Our target is the bacterial large ribosomal subunit protein uL18: MNKKKRGRDRRKFRVRKKVAGSKERPRMSVFRSLNHMTVQFIDDDTGTTLAAVSTCEKDLASMKGRTACVGAKRVGELAAERAKAKGIEKVVFDRNGYRYHGRIKSLADAAREKGLQF

Our starting binder is a nanobody, numbered sequentially along its chain: QVQLVESGGGLVQAGGSLRLSCAASGSSISSYFTGWYRQAPGKQRELVAAIDAIGGTYYADSVKGRFTISRDNAKNTVYLQMNSLKPGDTAVYYCNLLVTRGGDVYSYWGQGTQVTVSS

Every structure and binding outcome here is a computational prediction, not a measurement.

We begin with Phe33→Met and Tyr58→Phe. Their predicted effect on binding, judged against the parent (our best design so far), is a reduction. In CDR1, Phe33 lies against the target's Phe31 and Thr38, and methionine keeps only Phe31. In CDR2, Phe58 still meets the target's Phe31 and Tyr98, but lacks the hydroxyl that bonds to the backbone of target Asn96. Either loss could matter.

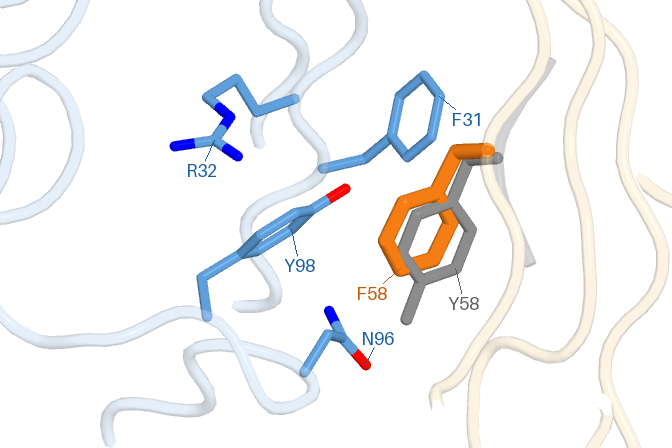
Tyr58→Phe beside target Phe31, Asn96 and Tyr98, with the old side chain gray, the new one orange and the target's residues blue. Each close-up shows one of several predicted models, with close polar atoms joined by dashes; the discussion ignores those that don't recur across predictions.

Next, the Ala53→Asp, Leu98→Ile variant is predicted to bind less tightly than the parent. Asp53, in CDR2, gains a hydrogen bond to the target's His36, while Ile98, in CDR3, touches the target's Thr38 and Gln40 just as leucine does. The contacts don't explain the decline.

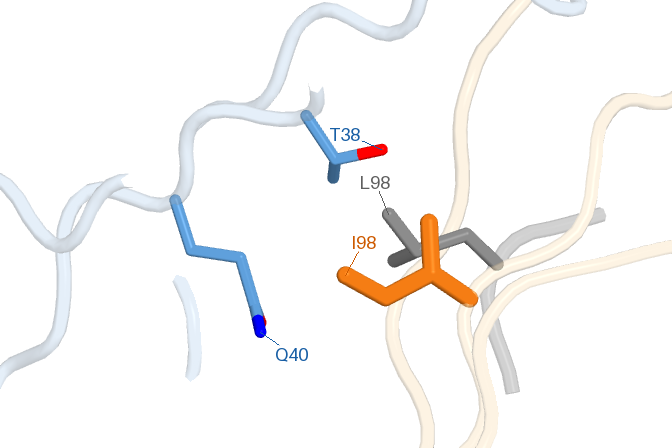
Leu98→Ile beside target Thr38 and Gln40.

If the binder takes on Tyr58→Ile and Val105→Met, its predicted engagement is severely impaired. The variant cannot be placed reliably, so we reason from the parent. Isoleucine removes both the ring and the hydroxyl of Tyr58, and methionine may be too long for the spot where CDR3's Val105 meets the target's Ala52, Val53, Ser54 and Glu57.

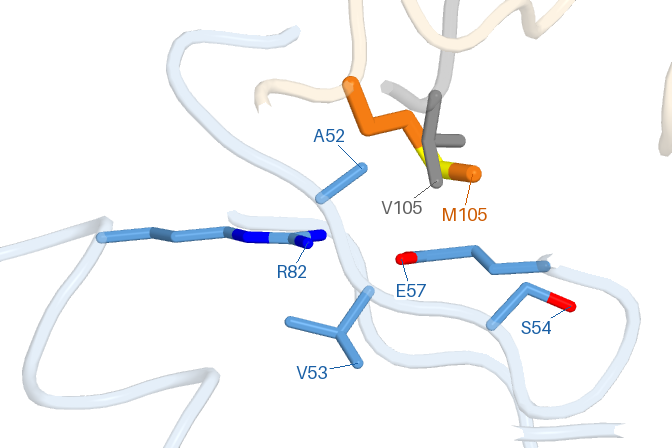
Val105→Met beside target Ala52, Val53, Ser54 and Glu57.

With Phe33→Val in place, the modelled binder appears to underperform the parent. Like methionine, valine keeps the target's Phe31 but misses Thr38, and in both rounds the framework's Gln44 loses its hydrogen bond to target Asp94. This single mutation suggests that the broad aromatic ring is useful for spanning two strand residues.

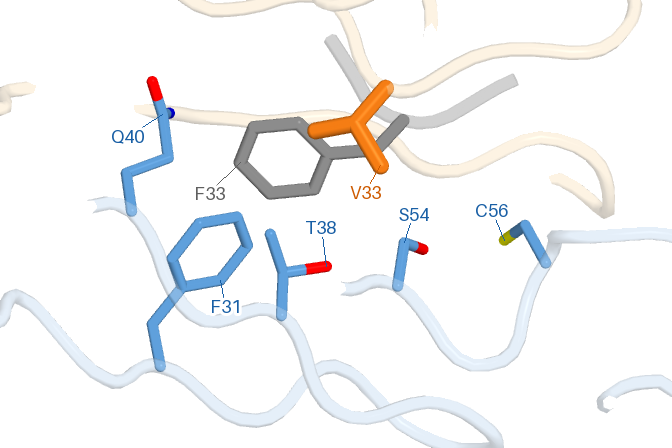
Phe33→Val beside target Phe31 and Thr38.

Against the parent, the Asp52→Asn, Gly102→Glu variant loses heavily on predicted affinity, and its placement is uncertain. In the parent, CDR2's Asp52 hydrogen-bonds to the target's Ser33 and touches Phe31 and His36, while CDR3's Gly102 only grazes target Lys58. The aspartate's charge may matter, or the glycine's flexibility, but this round cannot separate them.

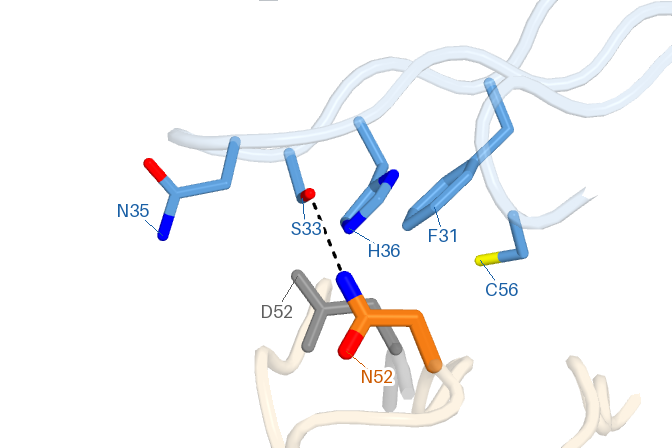
Asp52→Asn beside target Phe31, Ser33 and His36.

Given Asn96→Asp and Gly103→Leu, the binder is expected to bind far worse. No dependable complex emerges. In the parent's CDR3, Asn96 hydrogen-bonds to the target's Gln40, and the Gly103 backbone to the target's Arg82. A charge may be costly beside Gln40, or leucine may distort the loop.

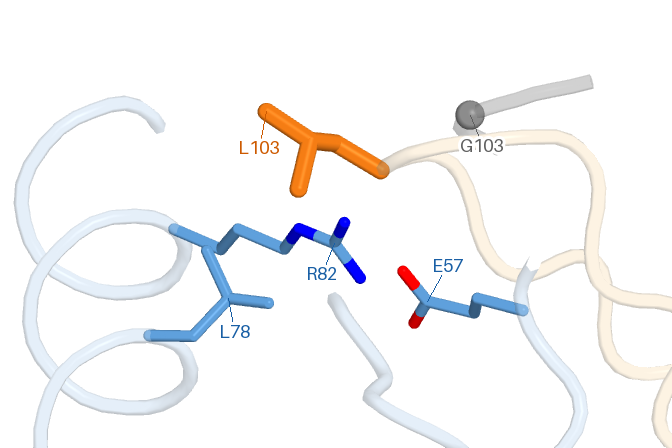
Gly103→Leu, with the variant laid onto the parent's pose, beside target Glu57, Leu78 and Arg82.

The computed effect of Asp52→Gly alone is a reduction in binding. Without a side chain, this position gives up the target's Ser33 and His36 and hardly reaches Phe31. The bond from binder Gln44 to target Asp94 also goes. The aspartate seems to contribute both a polar anchor and some packing.

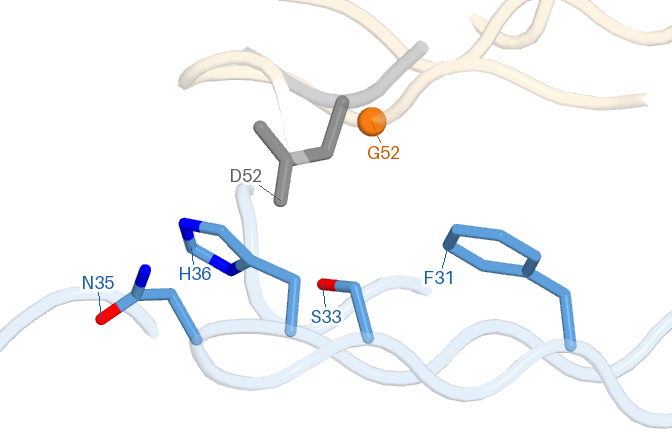
Asp52→Gly beside target Phe31, Ser33 and His36.

Now take Ala53→Ser with Asp104→Glu. This variant is predicted to bind more tightly, and it becomes the parent. Ala53 only brushes the target's His36 and Cys56, whereas serine's small hydroxyl makes a hydrogen bond to His36. CDR3 position 104 has no lasting contact before or after. The new bond is a plausible cause, though the mutations arrive together, and Asp53 makes such a bond in a losing pair.

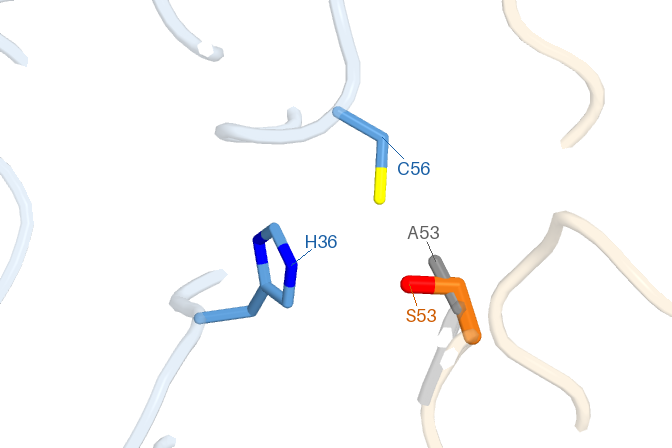
Ala53→Ser beside target His36 and Cys56.

If this new parent takes on Thr100→Ile and Ser107→Tyr, both in CDR3, its modelled engagement is badly impaired, leaving no trustworthy pose. Thr100 rests against the target's Cys56 and Glu57, and Ser107 hydrogen-bonds to the target's Gln40 and Thr49. Tyrosine carries its hydroxyl much farther out and may not fit, though isoleucine could share the blame.

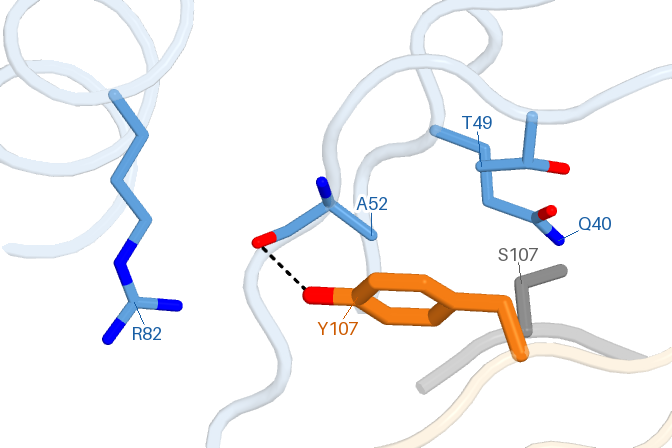
Ser107→Tyr beside target Gln40 and Thr49.

With Ile54→Glu in place, the binder is predicted to outbind the parent, and we carry the mutation forward. Isoleucine at this CDR2 position simply leans on the target's Asn35. Glutamate touches and hydrogen-bonds to both Asn35 and His36, and forms a salt bridge with the target's Arg66. A carboxylate apparently suits these polar loops better than a hydrocarbon does.

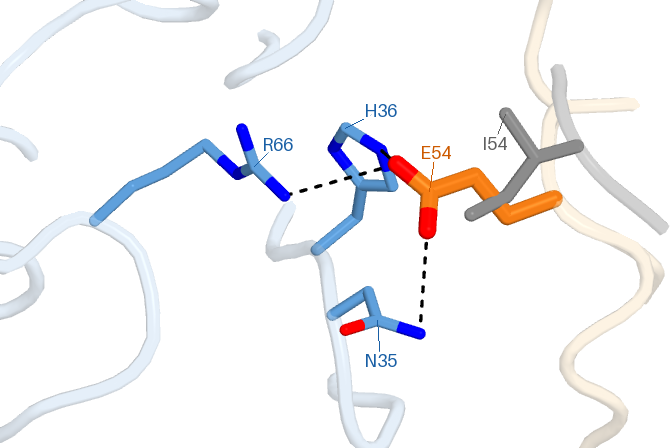
Ile54→Glu beside target Asn35, His36 and Arg66.

Against that parent, the Arg101→Ser, Val105→Ala variant roughly ties on predicted affinity, so we keep neither mutation. CDR3 position 101 has no stable contact either way. Alanine still reaches the target's Ala52, Val53 and Glu57, suggesting that valine's extra bulk is dispensable. Elsewhere, binder Leu98 gains contact with target Ser54, while binder Tyr37 loses its bond to target Gln40.

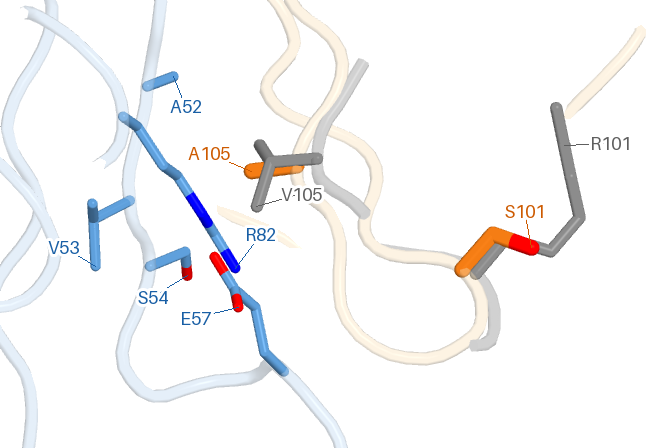
Val105→Ala and Arg101→Ser, with target Ala52, Val53 and Glu57.

If the binder is given Val105→Ala with Tyr106→Lys, it is expected to bind better, and both mutations join the parent. Ala105 keeps its packing and adds a backbone hydrogen bond to the target's Glu57. Lys106, like the tyrosine, makes no persistent contact, but the binder's Glu104 now forms a salt bridge with target Arg82. Since the previous pair only ties, lysine may help indirectly by settling the loop, although it is never tested alone.

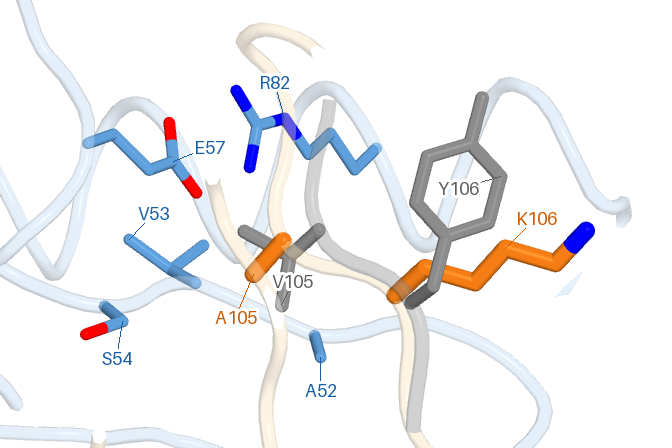
Val105→Ala and Tyr106→Lys, with target Ala52, Val53, Glu57 and Arg82.

The predicted effect of Asp52→Phe with Glu54→Trp is a large reduction in binding, with no convincing placement. In the current parent, Asp52 bonds to the target's Ser33 and Glu54 to its Asn35, though the Arg66 bridge is no longer seen. Two bulky aromatics probably sacrifice those bonds and crowd a polar loop.

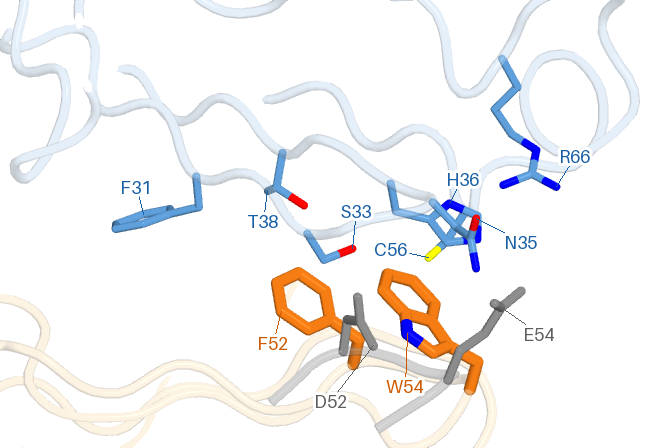
Glu54→Trp and Asp52→Phe beside target Phe31, Ser33, Asn35 and His36.

The Ser53→Trp, Glu54→Leu variant is computed to bind much less tightly than the parent. Tryptophan trades the hydrogen bond to the target's His36 for contact with Cys56. Leucine loses the target's Asn35 and scarcely meets His36. Hydrophobic bulk again looks like a poor substitute for CDR2's hydrogen bonds.

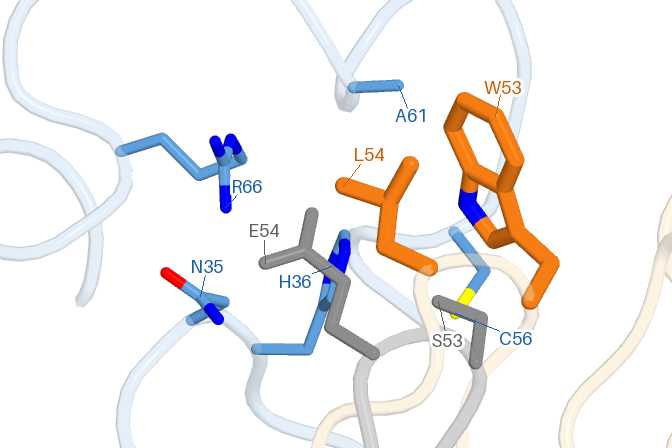
Glu54→Leu and Ser53→Trp beside target Asn35, His36 and Cys56.

If the binder takes on Ser53→Thr and Glu104→Pro, its predicted engagement is impaired. Threonine preserves the bond to the target's His36 and adds contact with Cys56, but binder Asp52, Glu54 and Tyr58 each lose some packing. Proline still touches the target's Arg82 but cannot form the salt bridge. The cost could come from either loop.

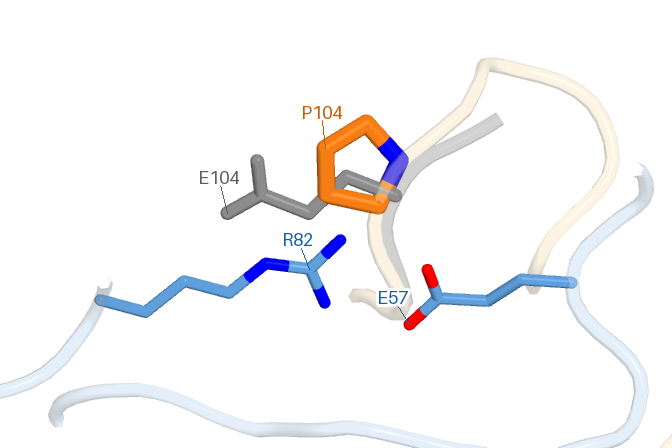
Glu104→Pro beside target Glu57 and Arg82.

With Ser31→Val and Asn96→Arg in place, the modelled binder falls far short of the parent and finds no clear position on the target. Ser31, in CDR1, only skims the target's Cys56. That puts more suspicion on the binder's Asn96, whose hydrogen bond to target Gln40 may be hard for a long, charged arginine to reproduce.

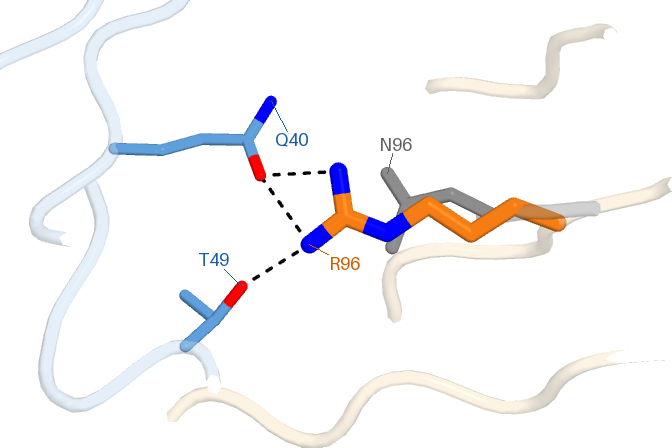
Asn96→Arg beside target Gln40 and Thr49.

Against the parent, the Thr100→Asp variant about ties on predicted affinity, and threonine stays. Threonine touches the target's Cys56 and Glu57 and bonds to the Cys56 backbone. Aspartate keeps Glu57 and bonds to the backbone of target Lys58 instead. One hold on this loop seems to compensate for the other.

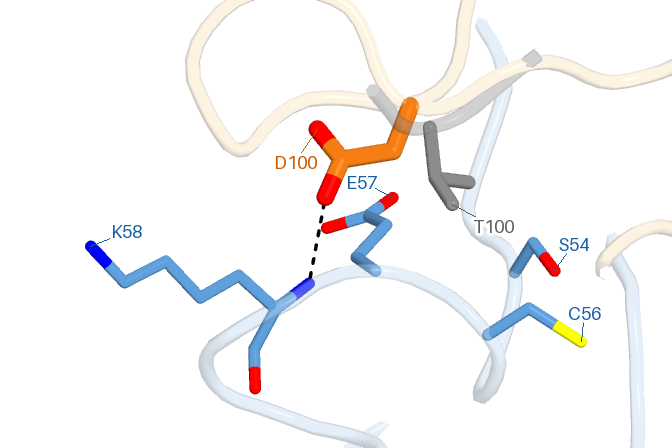
Thr100→Asp beside target Cys56, Glu57 and Lys58.

Given Ser53→Asp and Thr100→Ser, the binder is expected to bind far worse. This time Asp53 makes no hydrogen bond to the target's His36. Ser100, just a methyl group short of threonine, loses its hold on the target's Cys56 and Glu57. Loosening two binder loops at once may explain the size of the drop.

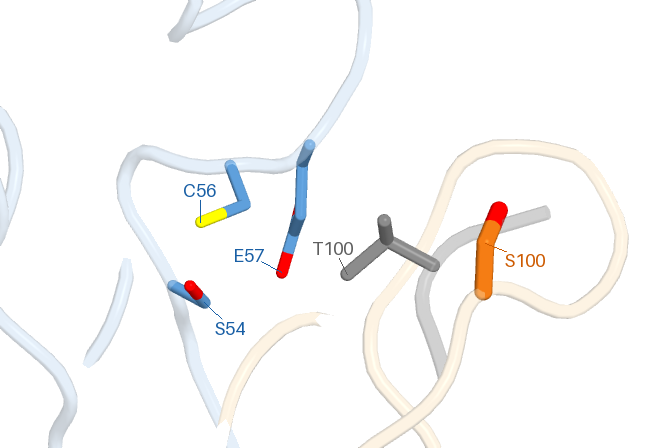
Thr100→Ser beside target Ser54, Cys56 and Glu57.

The computed effect of Leu98→Gln with Thr100→Gln is a steep reduction in binding. Locally, little looks amiss: Gln98 keeps its packing and adds a hydrogen bond to the target's Thr38, while Gln100 swaps target Cys56 for the Lys58 backbone. But binder Phe33 picks up new neighbours, and the framework's Gln44 and Arg45 lose their bonds to target Asp94 and Asp44, respectively. The whole nanobody may be sitting differently.

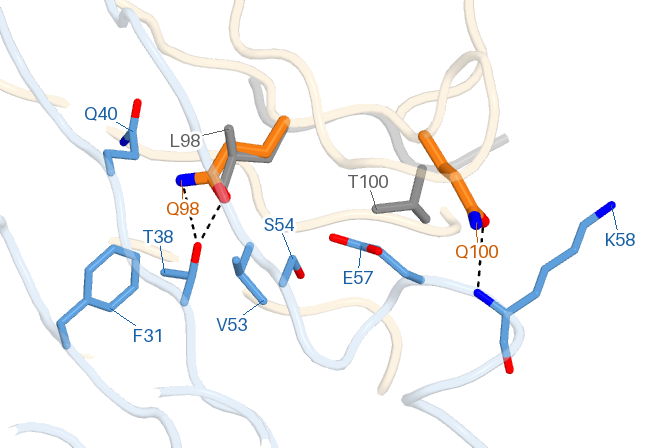
Leu98→Gln and Thr100→Gln beside target Thr38, Gln40, Glu57 and Lys58.

The best design overall therefore carries Ala53→Ser, Ile54→Glu, Asp104→Glu, Val105→Ala and Tyr106→Lys, and is predicted to bind far better than the starting nanobody. Here is its sequence: QVQLVESGGGLVQAGGSLRLSCAASGSSISSYFTGWYRQAPGKQRELVAAIDSEGGTYYADSVKGRFTISRDNAKNTVYLQMNSLKPGDTAVYYCNLLVTRGGEAKSYWGQGTQVTVSS

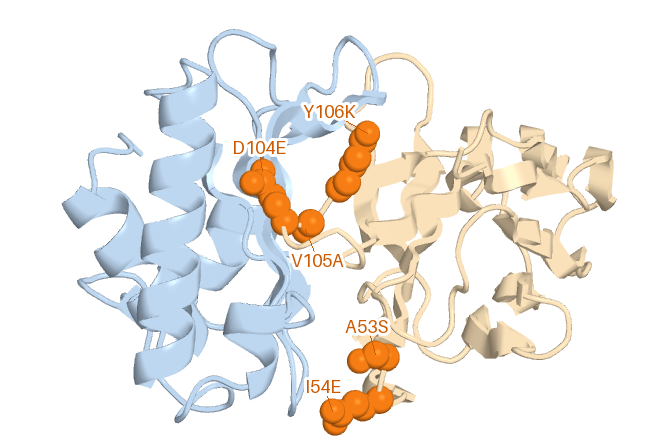
The final complex, with the target pale blue, the binder pale orange and the side chains that differ from the start as orange spheres.

So what does uL18 want from a binder? On its strands, the predictions favor aromatic and hydrophobic cover: the binder's Phe33 and Tyr58 around target Phe31, and Leu98 over target Thr38 and Gln40. They also favor compact polar residues, the binder's Asn96 and Ser107, as partners for that same Gln40. The framework adds hydrogen bonds through Gln39, Gln44, Arg45 and Trp109, none of which is varied here.

At the target's loops, the preference is polar. The binder's Asp52, Ser53 and Glu54 pair with target Ser33, His36 and Asn35, respectively, and threonine or aspartate at binder position 100 reaches the backbone around target Glu57. Farther along CDR3, the favored combination is Glu104 facing target Arg82, a small Ala105 and Lys106 beside it.

The predictions argue against removing the ring at binder position 33 or the side chain at 52. With less certainty, because those mutations come in pairs, they also discourage bulky hydrophobic residues at 52 to 54, a charge at 96, large side chains at 105 or 107, and replacing the glycines at 102 and 103. And a new hydrogen bond is not enough by itself: it has to be weighed against what changes across the rest of the interface.